Designing a minibinder against a ribonuclease P protein

A tryptophan on a β-strand, with a methionine nearby and lysines and arginines around it, marked the binding site on the ribonuclease P protein component of an Opitutae bacterium. All structures and binding effects described here were inferred by computation, and none was observed experimentally.

Target sequence: MRLRKSWEFKSVKKKGVKHMGSNFWLQIAFDNEDKQIPKLGIITSRRFGNAVNRNKSKRLIREIFRKNIKSFPMGSKSVFIPKPKMLLKSFKSIEREILAAVSNTISK

Starting binder, 89 residues: HLSPEEIYEKEKNKLKEKFKDLSKENLEKLLKVFKELFDIIVKHGRPVEKHLKHMVDDFVDSYPAVKKDPEKTAKHILKDFKIFMGLDQ

Predicted structure:
Amino acid sequence: MRLRKSWEFKSVKKKGVKHMGSNFWLQIAFDNEDKQIPKLGIITSRRFGNAVNRNKSKRLIREIFRKNIKSFPMGSKSVFIPKPKMLLKSFKSIEREILAAVSNTISK
Amino acid sequence: HLSPEEIYEKEKNKLKEKFKDLSKENLEKLLKVFKELFDIIVKHGRPVEKHLKHMVDDFVDSYPAVKKDPEKTAKHILKDFKIFMGLDQ
């Protein structure tokens, strides 16, 4: 499930717990009473330089999110801001980093 | 035990050393953006040392782009940080 509306992204920016990682920044907002499946948003930087690299970063994060949906809290909204250097890393490396970041963020 | 201003000077000097091959004019443009990042971090009560170290690393990771166009690249980094902080309009 994807975040689509501007107000959804704004809500996560306002309420979300923030994580600064080496390959991406992450914000997670969640409501323990919400039973909806986790939602994903991705904001790509002009630093990527072209649409191909922006789309590669989105595809990578979407595939990791879909594969690992159970690691994201029910009712959560996660917004990723990937850095271009993320594309230099393996799928498994980024997967581990995302899961660690999610686990660290929700334990706070 | 360093004050926020002392941490800023330490990290600014690290950035200056990493980019010492830039012209004086271009380095000043880069450092002006770094000062703005510091001011945002302080204004919003964020961990100064942790955030400034992350931002220095982000500039260093962008070294080829900074060399090509220091001001443009620094402004893109600033924009991304503002988005992350929820300060974009």

The binder initially presented its third and fourth helices to the target. Its Met55, Phe81 and Phe84 lay against target Trp25, while its Asp58 and Asp80 paired with target Arg47. Each candidate was built on the template, meaning the best design so far, and compared with it. Substitutions were always in the binder.

1. Changing methionine 55 to tyrosine, aspartate 58 to tryptophan and aspartate 61 to glutamate was predicted to weaken binding greatly. The original helix 3 residues had met target Trp25, Arg47 and Lys85, respectively. No reliable complex emerged, so crowding by the two new rings remained only a possible explanation.

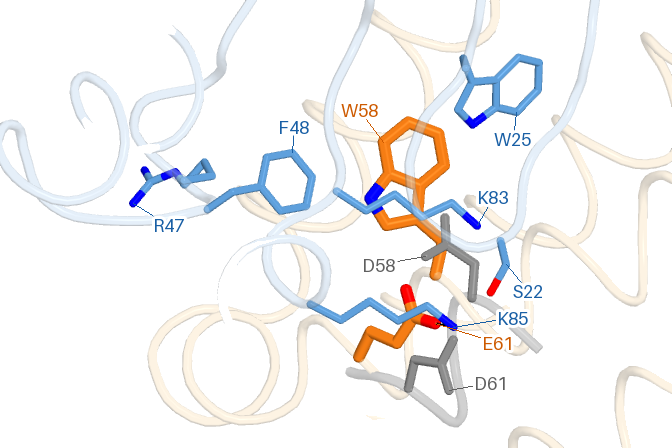
Aspartate 58 to tryptophan and aspartate 61 to glutamate near target Trp25, Arg47 and Lys85, with old side chains gray, new ones orange and target residues blue. These views use one predicted model apiece and draw its polar contacts as dashes; some don't hold up in repeat predictions, and the text doesn't count them.

2. With aspartate 80 to serine, phenylalanine 81 to asparagine and aspartate 88 to proline, predicted binding was sharply reduced. The candidate could not be placed with confidence. It had given up the carboxylates paired with target Arg47 and Lys13 and a ring covering target Met20 and Trp25, any of which might have mattered.

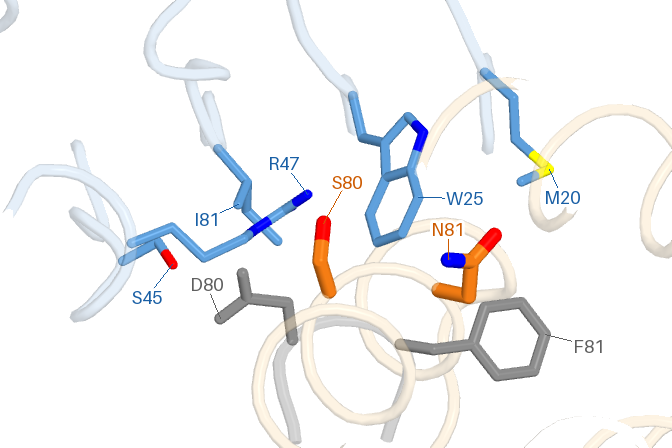
Aspartate 80 to serine and phenylalanine 81 to asparagine, overlaid on the template's pose beside target Met20, Trp25, Ser45 and Arg47.

3. Arginine 46 to leucine, phenylalanine 84 to leucine and aspartate 88 to glutamate were together computed to be highly unfavorable. Binder Arg46 had only grazed the target. Leu84 kept most of the phenylalanine's neighbors, though probably with less surface to offer them, and Glu88 traded the salt bridge with target Lys13 for a backbone hydrogen bond. These modest changes did not fully explain the loss.

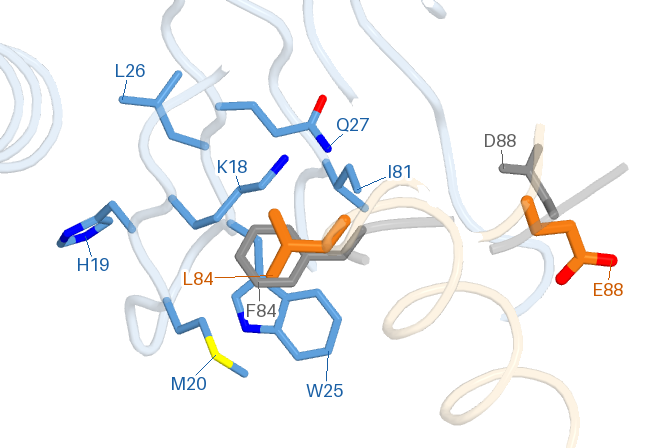
Phenylalanine 84 to leucine and aspartate 88 to glutamate, with target Lys18, Met20, Trp25, Gln27 and Ile81.

4. The combination of aspartate 61 to tryptophan, methionine 85 to phenylalanine and aspartate 88 to asparagine was predicted to destabilize the complex severely. Binder Met85 had been marginal, but the aspartates had formed salt bridges with target Lys85 and Lys13. Removing acids opposite so basic a surface plausibly hurt, although no dependable structure was obtained.

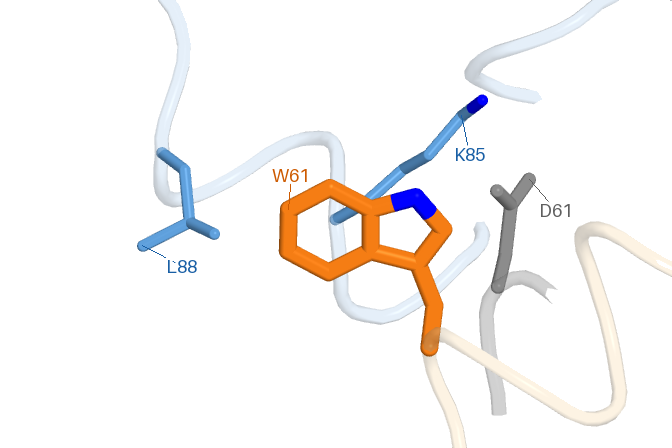
Aspartate 61 to tryptophan near target Lys85 and Leu88.

5. Predicted binding was much reduced by leucine 37 to phenylalanine, phenylalanine 38 to tyrosine and arginine 46 to leucine. The first two, in helix 2, had no persistent contact with the target, and the third only brushed its Lys18. The contacts did not explain why the binding mode became uncertain; the binder's own packing may have been disturbed.

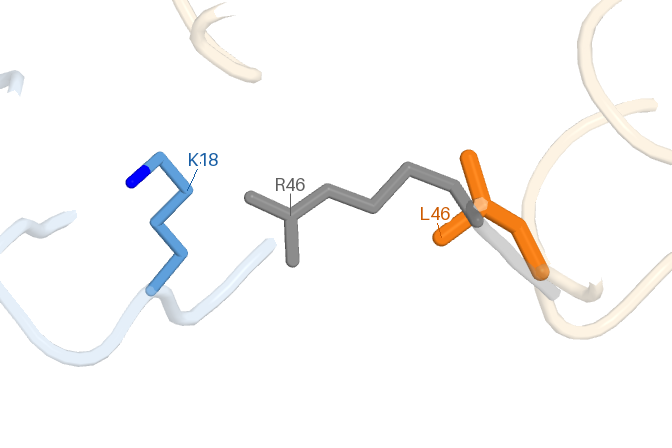
Arginine 46 to leucine near target Lys18.

6. Histidine 54 to asparagine, aspartate 57 to glutamate and histidine 76 to aspartate were predicted to strengthen binding. Asn54 still rested on target Met20 and added hydrogen bonds to Trp25, Lys83 and the Gly21 backbone, as suits an amide that both donates and accepts. The longer Glu57 reached target Ser22 and Lys85, where aspartate had made no lasting contact. Asp76 put negative charge against target Arg47. Their shares could not be separated, and all three entered the template.

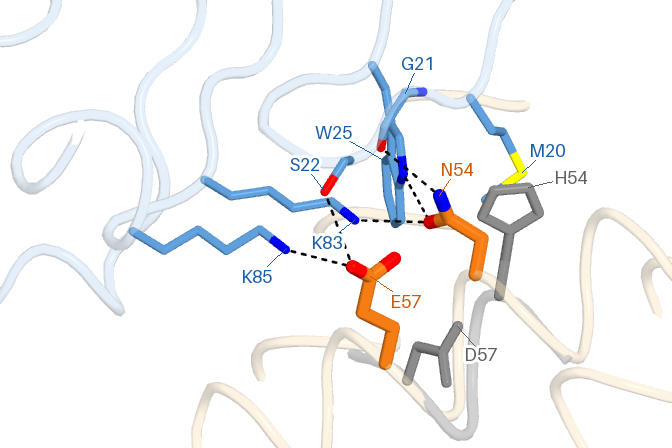
Histidine 54 to asparagine and aspartate 57 to glutamate, with target Met20, Gly21, Ser22, Trp25, Lys83 and Lys85.

7. Substituting lysine 43 to glutamate, histidine 51 to lysine and asparagine 54 to phenylalanine was computed to be strongly unfavorable. Position 43 stayed out of the interface, and Lys51 still touched target Met20 but brought positive charge toward a basic protein. Phe54 lay on target Met20 and Gly21 without the amide's hydrogen bonds, a likely cost.

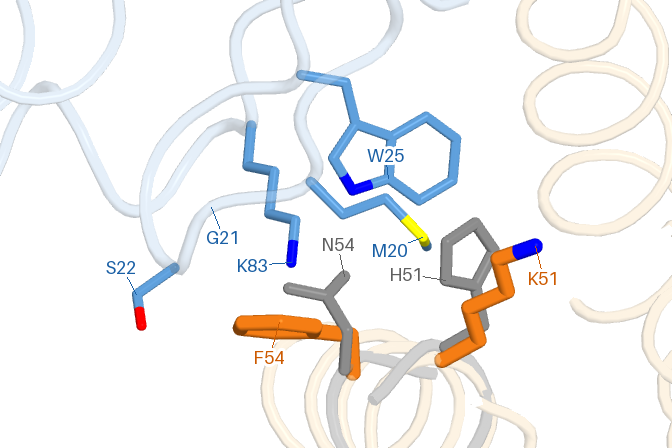
Asparagine 54 to phenylalanine and histidine 51 to lysine beside target Met20, Gly21, Trp25 and Lys83.

8. For asparagine 54 to valine, aspartate 88 to isoleucine and glutamine 89 to serine, predicted binding was reduced. Val54 retained only the packing against target Met20, Ile88 lost the salt bridge to target Lys13, and position 89 remained peripheral. Lost polar interactions at either of the first two could have accounted for this.

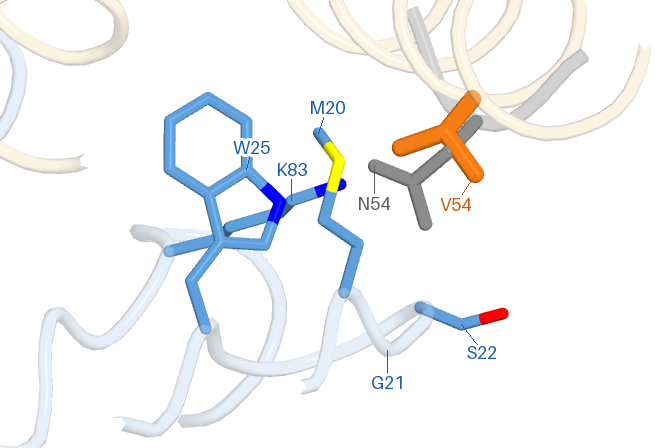
Asparagine 54 to valine near target Met20, Gly21, Trp25 and Lys83.

9. Phenylalanine 84 to tyrosine, on its own, was predicted to weaken binding. The ring stayed against target Lys18, Met20 and Trp25 and touched His19, but no longer packed against Gln27 or Ile81. The hydroxyl apparently fitted poorly in this largely nonpolar niche, and a new backbone hydrogen bond from binder Ile83 to target Gln27 did not compensate.

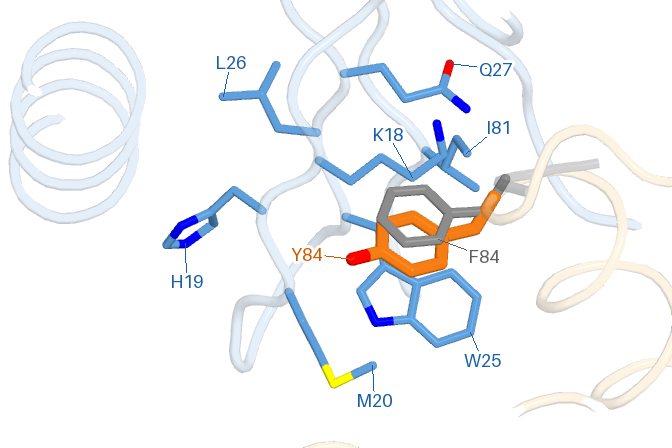
Phenylalanine 84 to tyrosine among target Lys18, His19, Met20, Trp25, Gln27 and Ile81.

10. The single substitution phenylalanine 84 to aspartate was predicted to destabilize the complex greatly. No credible binding mode remained. Despite the target's positive charge, a short carboxylate was presumably no replacement for a ring packed against its Met20, Trp25 and Ile81.

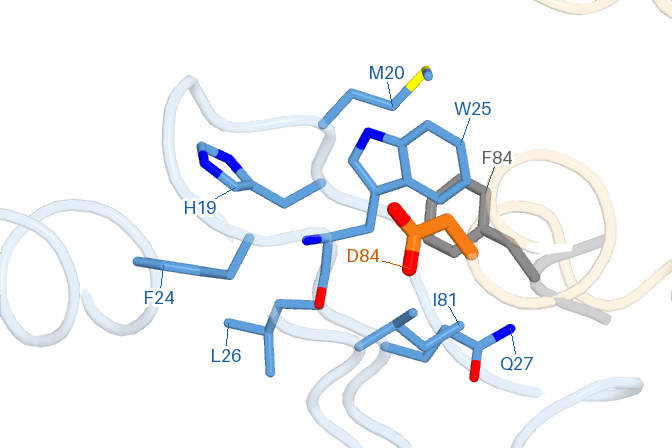
Phenylalanine 84 to aspartate, overlaid on the template's pose near target Met20, Trp25, Gln27 and Ile81.

11. With histidine 51 to tyrosine, aspartate 58 to serine and alanine 65 to leucine, predicted binding was improved. Tyr51 kept the contact with target Met20. Ser58 surrendered the salt bridge to target Arg47, but that arginine now packed against binder Leu65 and hydrogen-bonded to binder Ser62. Binder Met55 also reached target Met20. The new packing may have outweighed the lost ion pair, and the set was carried forward.

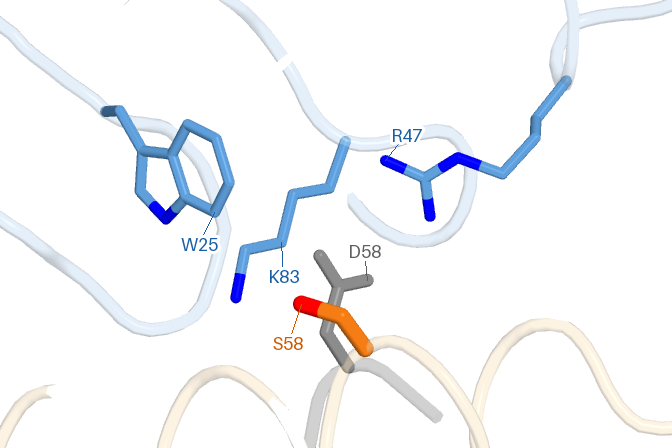
Aspartate 58 to serine near target Trp25, Arg47 and Lys83.

12. Aspartate 76 to tryptophan, phenylalanine 84 to glutamine and glycine 86 to serine were computed to be very unfavorable, and left no trustworthy pose. Asp76 had lain against target Arg46, while Gly86 had scarcely reached target Lys13. Losing the ring at 84 seemed the likeliest cause, though the other substitutions may have contributed.

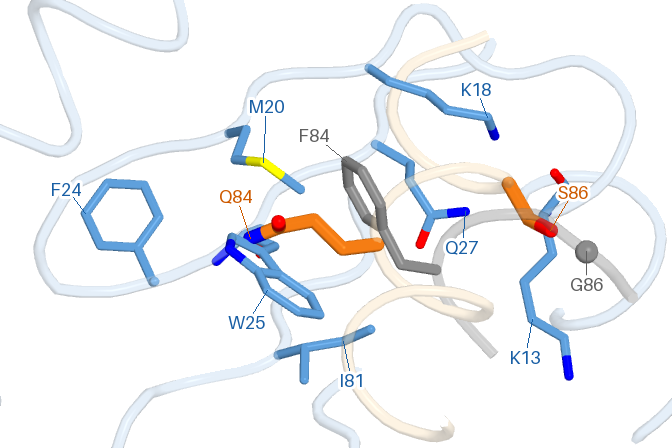
Phenylalanine 84 to glutamine and glycine 86 to serine, overlaid on the template's pose with target Lys13, Met20, Trp25 and Ile81.

13. Changing glutamate 57 to leucine, isoleucine 83 to lysine and phenylalanine 84 to tyrosine was predicted to weaken binding drastically. The candidate found no well-defined position. Tyrosine alone had cost less on an earlier template, suggesting further penalties from losing the acid that met target Ser22 and Lys85, or from putting a charge where isoleucine had touched target Ile43.

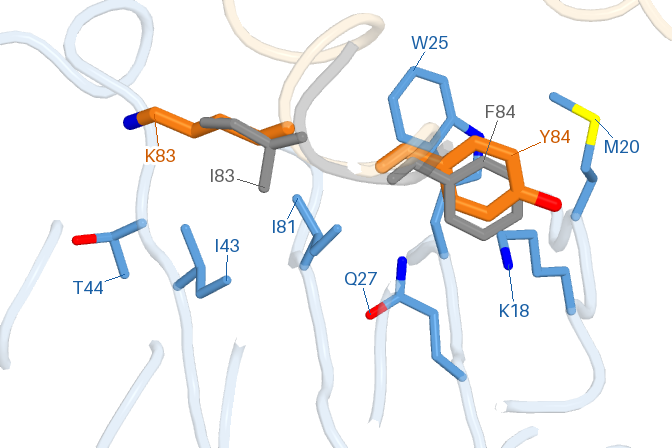
Phenylalanine 84 to tyrosine and isoleucine 83 to lysine, with target Met20, Trp25, Ile43 and Ile81.

14. Methionine 55 to leucine, made alone, was predicted to stabilize the complex. Leucine packed against the same target residues, Met20 and Trp25, while binder Asn54 gained a hydrogen bond to the Met20 backbone and binder Ser58 one to target Lys83. The branched, less flexible side chain perhaps seated helix 3 better, even though binder Lys50 now approached the like-charged target Lys108. This candidate became the template.

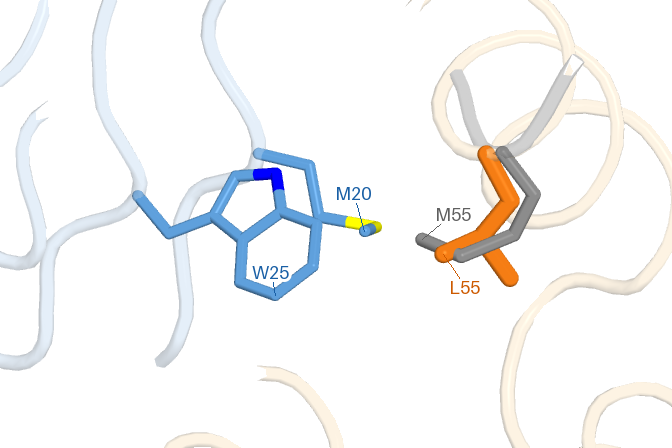
Methionine 55 to leucine against target Met20 and Trp25.

15. Predicted binding was greatly reduced by asparagine 54 to leucine, lysine 79 to glutamate and methionine 85 to aspartate. Leu54 touched target Met20 but lost the amide's hydrogen bonds, and Asp85 barely reached target Lys18, against which methionine had packed. Glu79 removed a likely repulsion from target Arg46 but formed no stable contact, so it apparently offered little in return.

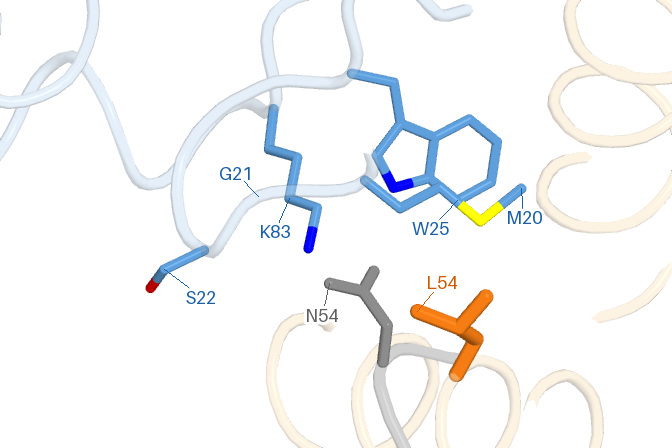
Asparagine 54 to leucine beside target Met20, Gly21, Trp25 and Lys83.

16. Tyrosine 51 to methionine, serine 62 to glutamate and methionine 85 to glutamate were together predicted to destabilize the complex considerably. The glutamates formed salt bridges with target Arg47 and Lys18. However, Met51 largely withdrew from target Met20, and binder Asn54 lost its hydrogen bonds to target Met20, Gly21 and Trp25. The new ion pairs seemed to come at the expense of a close fit along helix 3.

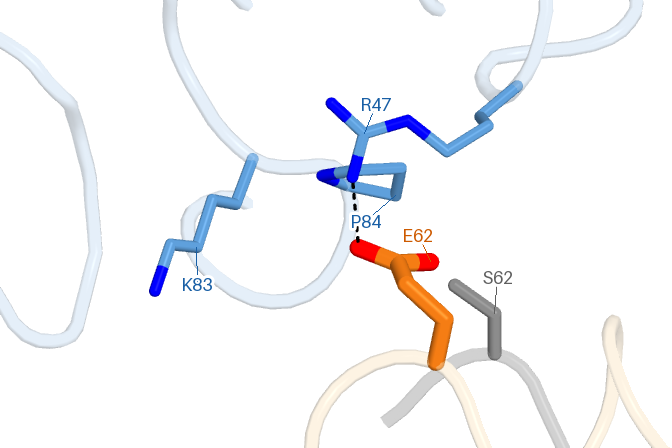
Serine 62 to glutamate near target Arg47, Lys83 and Pro84.

17. The candidate carrying tyrosine 51 to valine, phenylalanine 84 to glutamine and aspartate 88 to alanine was computed to be highly unfavorable. Its placement was uncertain, plausibly because it lacked two rings that had rested on target Met20 as well as the acid paired with target Lys13.

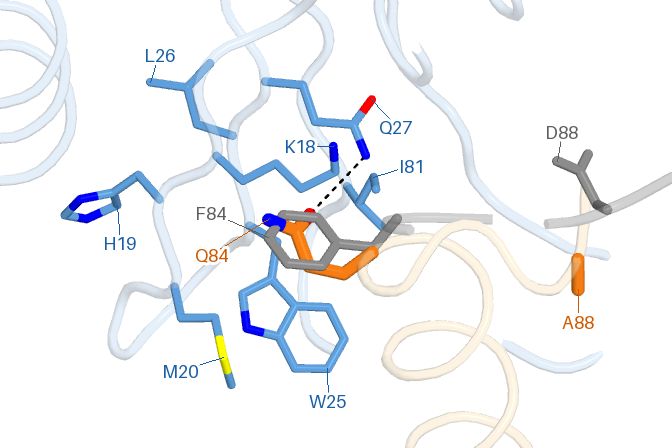
Phenylalanine 84 to glutamine and aspartate 88 to alanine, with target Lys18, Met20, Trp25, Gln27 and Ile81.

18. Serine 62 to aspartate, isoleucine 77 to leucine and aspartate 80 to asparagine were predicted to weaken binding markedly. Asn80 kept the hydrogen bond to target Ser45, while the salt bridge with target Arg47 passed to Asp62. Leu77 only grazed that arginine, and binder Leu65 lost it. The location of the charge and the packing around it probably both mattered.

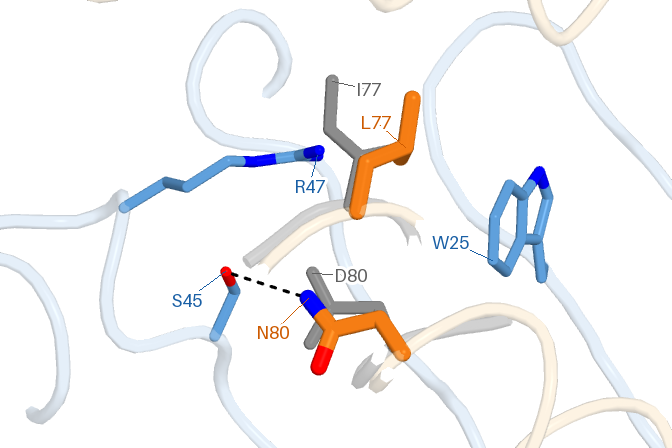
Aspartate 80 to asparagine and isoleucine 77 to leucine near target Trp25, Ser45 and Arg47.

19. With phenylalanine 84 to lysine as the only substitution, predicted binding was severely reduced. No convincing complex formed. A flexible cation presumably could not reproduce the ring's packing on target Met20, Trp25 and Ile81, and may also have been repelled by target Lys18.

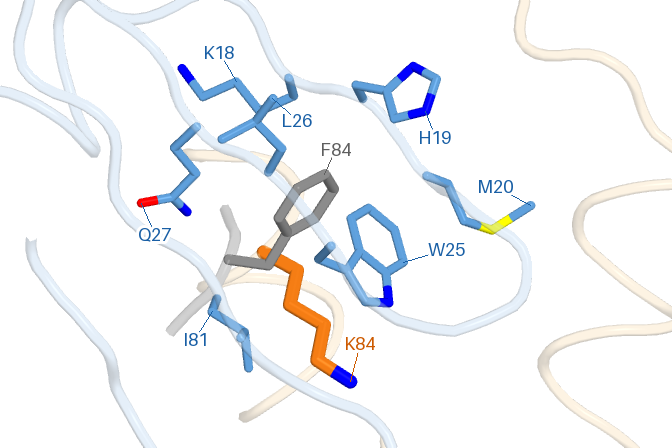
Phenylalanine 84 to lysine among target Lys18, Met20, Trp25, Gln27 and Ile81.

Candidate 14 was the best design overall, with a confidently modelled interface and predicted binding far better than at the start. It combined the substitutions of candidates 6, 11 and 14, giving Tyr51, Asn54, Leu55, Glu57, Ser58, Leu65 and Asp76.

Final binder: HLSPEEIYEKEKNKLKEKFKDLSKENLEKLLKVFKELFDIIVKHGRPVEKYLKNLVESFVDSYPLVKKDPEKTAKDILKDFKIFMGLDQ

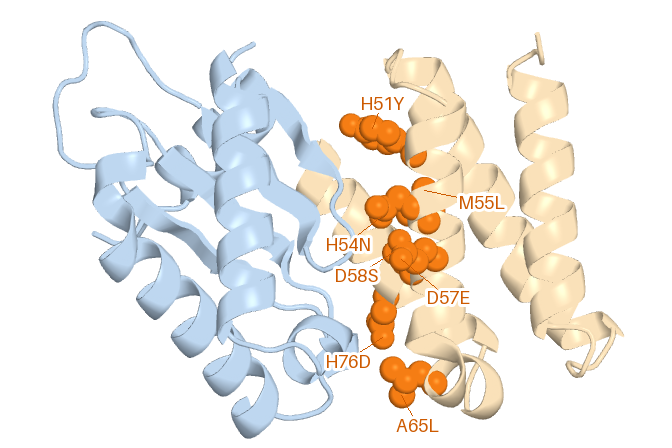
The whole final complex, with the target pale blue, the binder pale orange and side chains differing from the start shown as orange spheres.

The predictions favored nonpolar cover over target Met20 and Trp25, above all from phenylalanine at binder position 84, where tyrosine, aspartate and lysine each did worse alone. Leucine was preferred to methionine at 55, with Tyr51, Phe81 and Ile83 completing the packing. The remaining preferences came from grouped substitutions and were less certain. They pointed to a hydrogen-bonding amide at 54, small serines at 58 and 62, and acids at 57 and 61 for target Lys85 and at 88 for target Lys13. Target Arg47 was best served by binder Asp80, flanked by Leu65, Asp76 and Ile77. The models argued against charge at 84, purely nonpolar side chains at 54, and extra salt bridges that came at the cost of existing packing and hydrogen bonds.